Mutating a nanobody against Metallosphaera ubiquitin

The target is ubiquitin from Metallosphaera, possibly just one domain of the protein: MVKVVLRGPLVSIFSGNEFSVKGDNLISILSKIDKRGIIVSDGRIKPGYLILVNGMDFRLLKKEVLEDSDTVDIIPINHGG

The starting nanobody (VHH), numbered sequentially along the chain like the target, is: QVQLQESGGGLVQPGGSLRLSCAASGSISDSNYMGWYRQAPGKQREPVAISLSESNLNYAEPVKGRFTISRDNAQNKVYLQMNSLKPEDTAVYYCWLVDLEIIRLSWGQGTQVTVSS

Backbone model:
């Protein structure tokens, strides 16, 4: 299971700070948690999130499928100027 | 609210080195992610190096082995040592900080790095 760690206001919104999801590509994993489309819309991550996989920005990932040892941080960052 | 000030950019020949500094206006700790992003003309801003803590350091593949991020929590600074510079490293380099306790992102104004003969 991939560990997904939510930060800030996401903890209250999702009633939890940590979720375990079966591995797949990042968008699929997030869509299983994000039923209301707060993080993902139309197969894309919405603006205003810093997403790290094992501490690395997801845009730097070389692999498409996340593994059971992977941890994802989701940090909502679009506040203020 | 943390404010960030970069310094150390400039013009350098290929193969040269530069050291970027970023001073934070407030206290920093292990509850702060800090790092460097860059934006080349006509491209999206991209991550370069990210420090999750003093010992958890991550690098974009094009800069691995050439760039070193470090941070000094006591002095409220983060650094980027850039060695073996290439023309493709030409960009505006931005310091950034995320405060994980209050979930606030801060960007610096950016410093220009130009690698050209």
């Amino acid at each position: 299971m991939v560990k997904v760690v939510l930060r800030g206001p996401l903890v209250s919104i999702f009633s939890g700070n940590e979720f375990s999801v079966k591995g797949d590509n990042l968008i699929s994993i997030l869509s299983k948690i994000d039923k209301r489309g707060i993080i993902v819309s139309d197969g894309r991550i919405k603006p205003g999130y810093l997403i790290l996989v094992n501490g690395m920005d997801f845009r730097l990932l070389k692999k498409e499928v996340l593994e059971d040892s992977d941890t994802v941080d989701i940090i909502p960052i679009n506040h203020g100027g | 609210q943390v404010q960030l000030q970069e310094s150390g950019g400039g013009l350098v020949q290929p193969g040269g080195s530069l050291r970027l500094s970023c001073a934070a206006s407030g206290s920093i700790s292990d509850s702060n992610y800090m790092g460097w992003y860059r934006q080349a003309p006509g491209k999206q801003r991209e991550p370069v190096a990210i420090s999750l803590s003093e010992s958890n350091l991550n690098y974009a593949e094009p800069v691995k082995g050439r760039f070193t991020i470090s941070r000094d929590n006591a002095q409220n600074k983060v650094y980027l040592q850039m060695n073996s510079l290439k023309p493709e490293d030409t960009a505006v380099y931005y310091c950034w900080l995320v405060d994980l306790e209050i979930i606030r992102l801060s960007w610096g104004q950016g410093t220009q790095v130009t690698v050209s003969s």

Nothing here comes from a measurement; all structures and effects on binding are predicted.

Applied to the starting nanobody, Y59P in CDR2 is predicted to be neutral for binding. Neither version settles into a reliable position on the target, so there are no contacts to compare. The starting sequence remains the template for the next mutation.

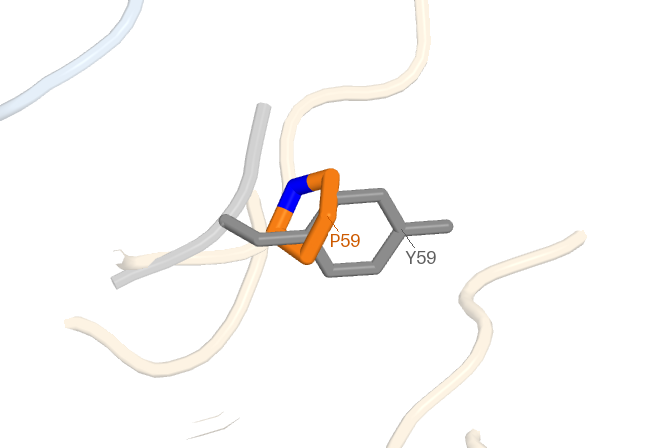
Y59P, with the old binder laid onto the new pose and no target residue near enough to draw; close-ups show the old side chain in gray, the new in orange and target residues in blue. In every panel, a dashed line is a polar contact in that particular model; some don't hold up in repeat predictions, and the text doesn't count them.

Variant L100R, in CDR3, has lower predicted affinity than the template. It swaps a hydrophobic side chain for a long, positively charged one, but with the docking uncertain both before and after, the contacts cannot explain the drop.

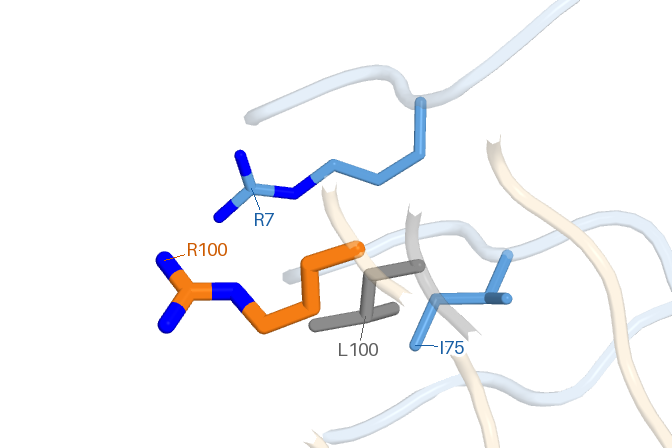
L100R, with target R7 and I75.

With I50P in CDR2, modelled binding deteriorates. Again, neither complex is trustworthy. Proline restricts the backbone and lacks an amide hydrogen, so it may disturb the local fold, though that is only a guess.

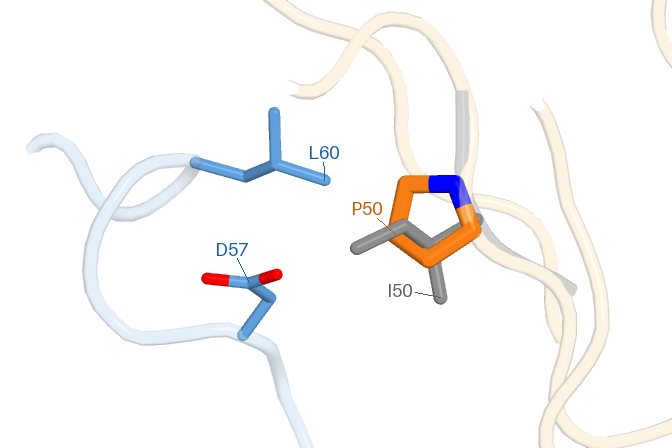
I50P, with target D57 and L60 and the old binder laid onto the new pose.

Applied together, L52I in CDR2 and L100N in CDR3 are predicted to be detrimental. One moves a side-chain branch and the other makes a hydrophobic position polar. The binding mode is still unresolved, and their effects cannot be separated.

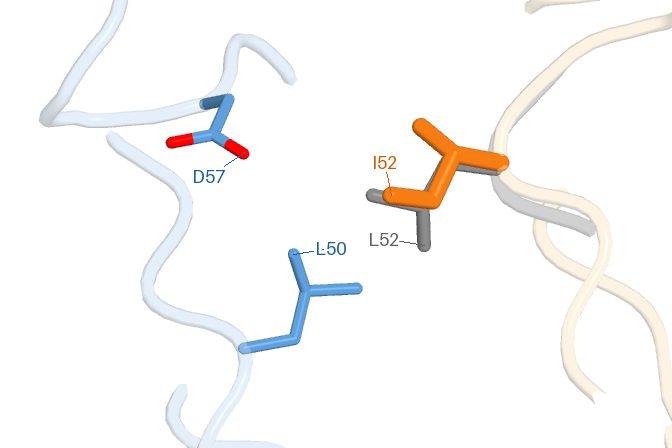
L52I, with target L50 and D57 and the old binder laid onto the new pose.

Variant I103L, in CDR3, has much higher predicted affinity and becomes the template. A well-defined complex now appears, in which binder L103 rests against target P76 and makes a backbone-to-backbone hydrogen bond with target N78. Leucine is as hydrophobic as isoleucine but branches farther from the main chain, which may let it fit beside the proline while the backbones pair.

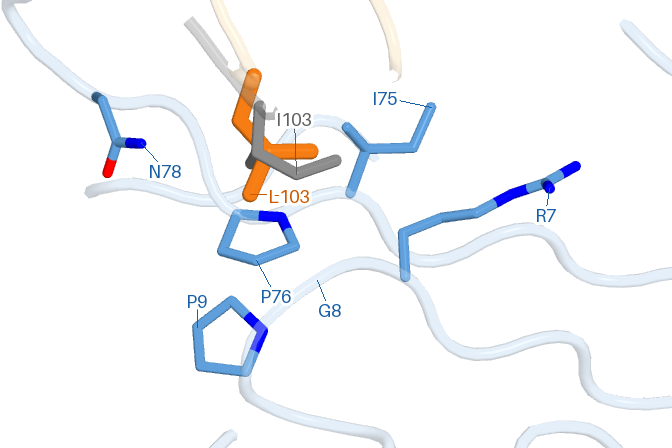
I103L, with target R7, G8, P9, I75, P76 and N78.

With L100A, computed binding deteriorates sharply. In the template, binder L100 lies against I75 on a target strand; with alanine there, the nanobody can no longer be placed reliably. A methyl group is probably too small to maintain that hydrophobic contact.

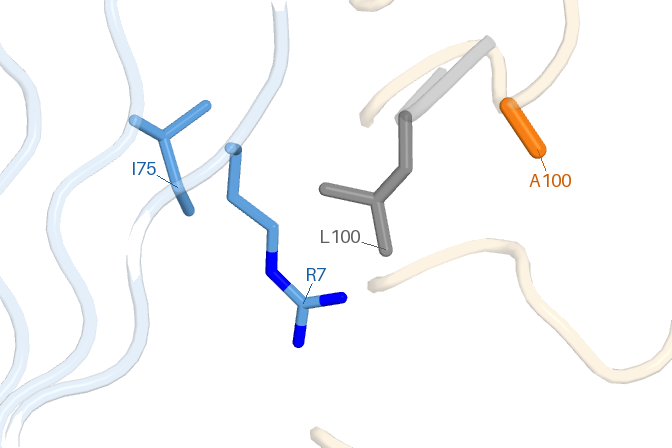
L100A laid onto the earlier design's pose, with target R7 and I75.

Applied to the template, N58S in CDR2 is predicted to be beneficial, and it is carried forward. The asparagine sat against target G55, whereas the serine hydrogen-bonds to the backbone of target N54. The interface also shifts. Binder framework residue Y37 gains packing against target D57 and L60, plus a hydrogen bond to the D57 backbone. Meanwhile binder Y33, P47 and W96 lose contact with target I75, D57 and L50, respectively. The shorter side chain seems to let the nanobody sit more comfortably against this target loop.

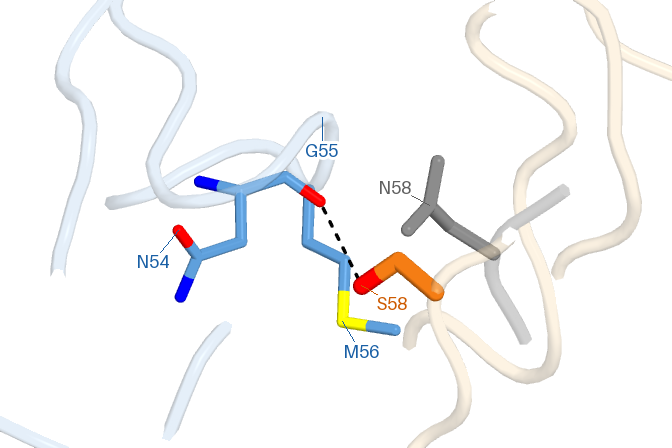
N58S, with target N54, G55 and M56.

Variant I102T, in CDR3, has far lower predicted affinity than the template. Either residue keeps the backbone hydrogen bond to target N78, so the local contacts do not explain the loss. Elsewhere, binder Y37 lets go of target D57 and L60, while binder Y33, S58 and W96 touch target I75, G55 and L50, respectively, much like the arrangement before N58S. Isoleucine may help shape CDR3 in a way the smaller, polar threonine cannot.

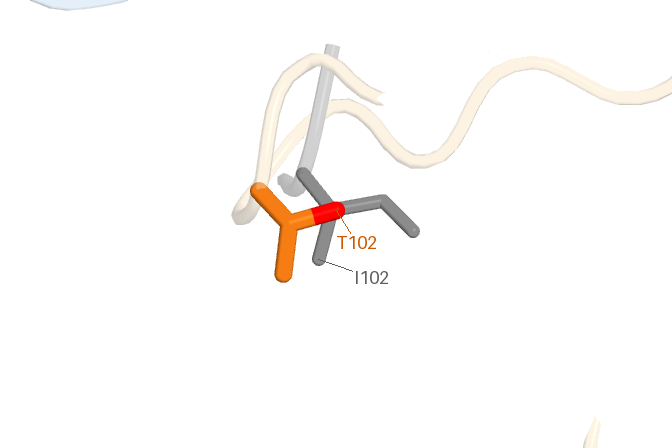
I102T, with no target residue close enough to draw.

With D30S in CDR1 and L105E in CDR3, modelled binding improves, and the double mutant becomes the template. Binder position 30 has no lasting target contact either way. Binder L105 only grazed target I77, whereas E105 lies against target L50, although its negative charge comes close to that of target D57. The new packing may outweigh the repulsion, or removing the charge at position 30 may help indirectly. Neither mutation can be credited alone.

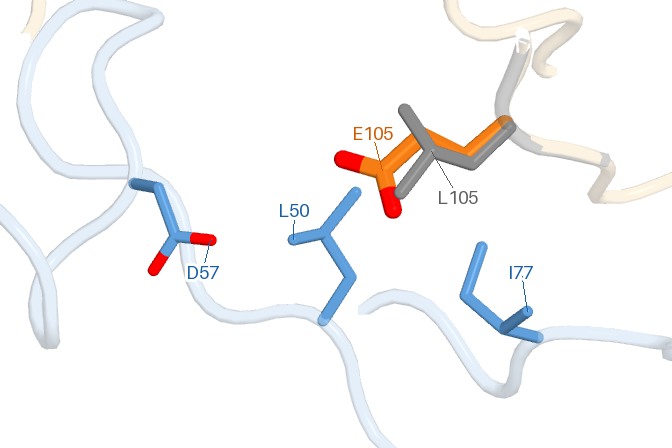
L105E, with target L50, D57 and I77.

Applied to this template, the reversion S58N is predicted to be strongly detrimental. Asparagine still touches target N54, but the hydrogen bond to its backbone disappears, and binder L52 loses contact with N54 too. This supports the idea that a short hydroxyl side chain suits the loop better than a longer amide.

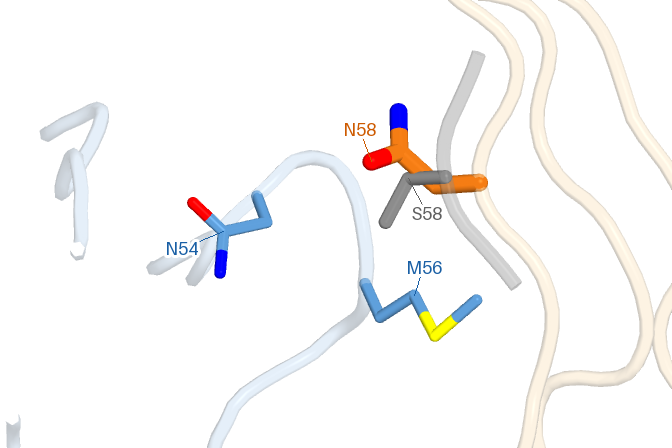
S58N, with target N54 and M56.

Variant Y59W, in CDR2, has predicted affinity similar to the template's and is not kept. Both aromatic rings merely brush target M56, so the larger one apparently finds no extra surface to use.

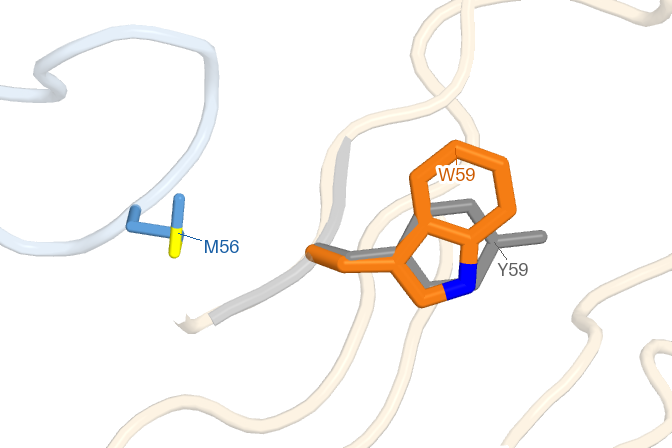
Y59W, with target M56.

With L100R, now tried on a template with a defined interface, computed binding deteriorates sharply. The leucine nestles against target R7 and I75, while the arginine variant has no dependable docking position. It probably gives up the hydrophobic fit and brings a positive charge next to the target's own arginine.

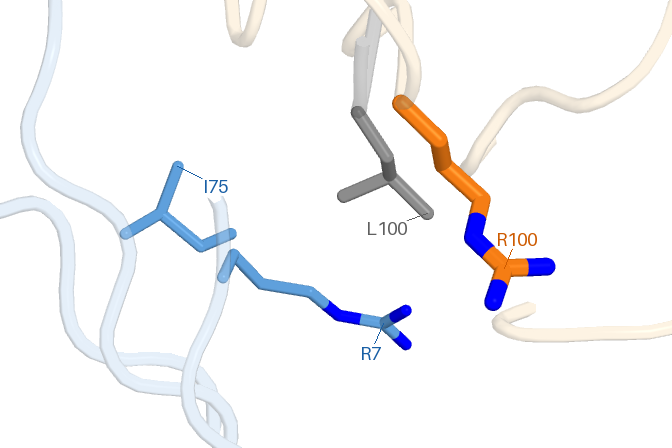
L100R laid onto the earlier design's pose, with target R7 and I75.

Applied to the same template, L100D is also predicted to be strongly detrimental. Aspartate might seem a natural partner for target R7, but it only skims R7 and G8, and the I75 packing is gone. Binder Y33 loses its hydrogen bonds to target R7 and D73 and moves from target L52 to I75. New contacts from binder L52 and S58, to target L52 and G55 respectively, do not compensate. Taken with alanine and arginine, this suggests that binder position 100 needs hydrophobic bulk more than either charge.

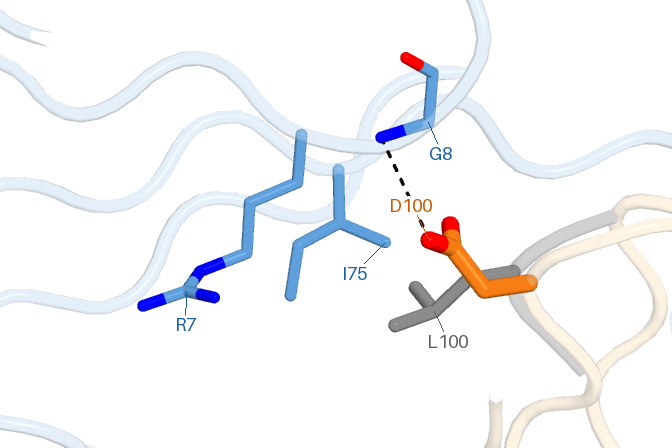
L100D, with target R7, G8 and I75 and the old binder laid onto the new pose.

The variant combining W96Q and R104S, both in CDR3, has lower predicted affinity. Binder W96 covers target L52, while glutamine makes no persistent contact. Binder R104 only lightly touches target I77, N78 and G80, and serine keeps just the touch on I77. Losing the aromatic packing is a plausible cause, but the mutations are not tested separately.

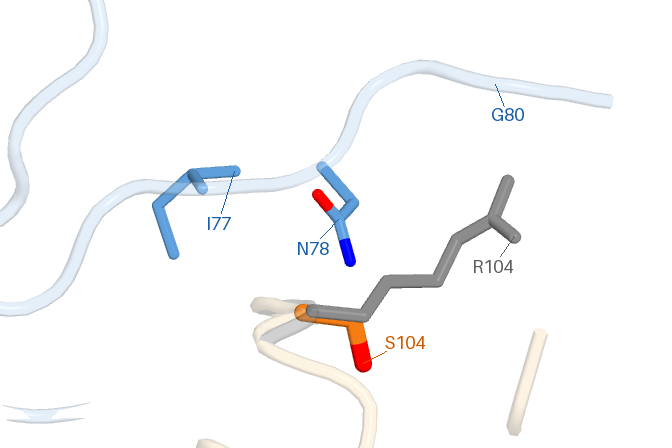
R104S, with target I77, N78 and G80.

With L52R in CDR2, modelled binding holds steady, and the template is unchanged. Arginine lies against target N54 and G55 just as leucine does. Its aliphatic stem can probably supply the same packing while the charged tip stays in solvent.

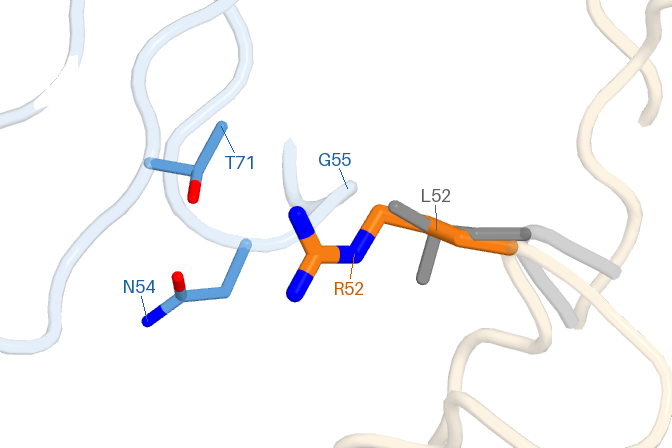
L52R, with target N54, G55 and T71.

Applied to the template, Y33I in CDR1 is predicted to be strongly detrimental. The tyrosine hydrogen-bonds to target R7 and D73 and packs against target L52 and D73. Isoleucine has neither ring nor hydroxyl and touches target I75 instead. Binder Y37 also loses its hydrogen bond to target D57, and binder P47 and I50 lose contact with target L61 and G55, respectively, despite some new packing by binder S58, W96 and V98. The tyrosine therefore seems to help orient the whole nanobody.

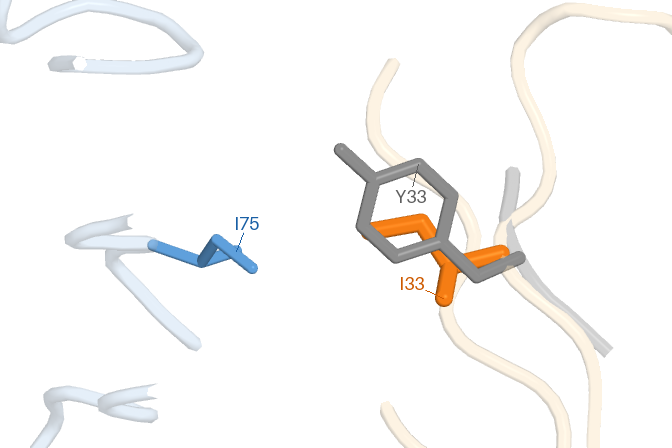
Y33I, with target I75 and the old binder laid onto the new pose.

Variant L103D, in CDR3, has lower predicted affinity than the template. The leucine fits against target G8 and P76 and pairs its backbone with target N78; aspartate gives up those contacts for one with target I75. Binder V98 also leaves target L50, while binder Y33 picks up target G55. A carboxylate likely suits this mostly nonpolar spot poorly.

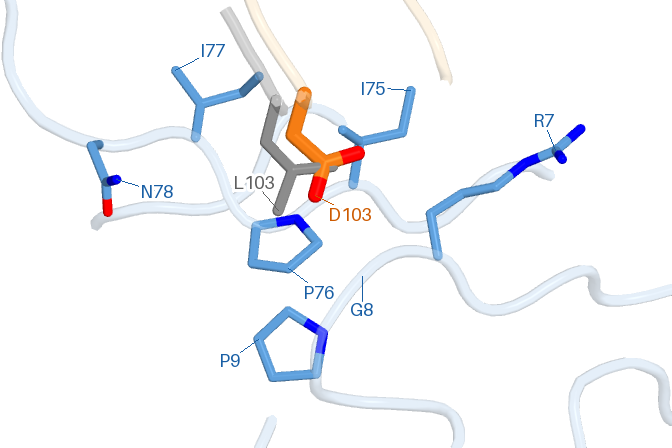
L103D, with target R7, G8, P9, I75, P76, I77 and N78.

The best design overall carries D30S, N58S, I103L and L105E. It has a confidently modelled interface and is predicted to bind far better than the starting nanobody: QVQLQESGGGLVQPGGSLRLSCAASGSISSSNYMGWYRQAPGKQREPVAISLSESNLSYAEPVKGRFTISRDNAQNKVYLQMNSLKPEDTAVYYCWLVDLEILRESWGQGTQVTVSS

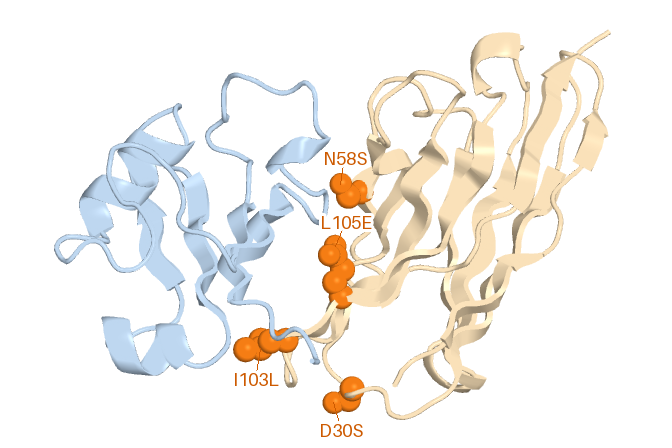
The whole final complex, with the target in pale blue, the binder in pale orange and the side chains that differ from the start as orange spheres.

Against this target, the predictions favor hydrophobic CDR3 side chains on and beside the strands. That means leucine at binder position 100 against target R7 and I75, and leucine at 103 against target G8 and P76, with the backbones of binder 102 and 103 bonded to target N78. Binder W96 and V98 cover target L52 and L50, though neither is tested alone.

They also favor well-placed hydroxyl groups: binder Y33 reaching target R7 and D73, and binder S58 reaching the target N54 backbone. The framework completes the modelled interface, with binder Y37 and Q44 bonded to the backbones of target D57 and R59, and binder P47 against target M56, L60 and L61.

There is room for arginine at binder position 52 and tryptophan at 59, with no predicted gain. The choices to avoid are alanine or a charged residue at binder position 100, isoleucine or aspartate at 103, threonine at 102, asparagine at 58 and isoleucine at 33.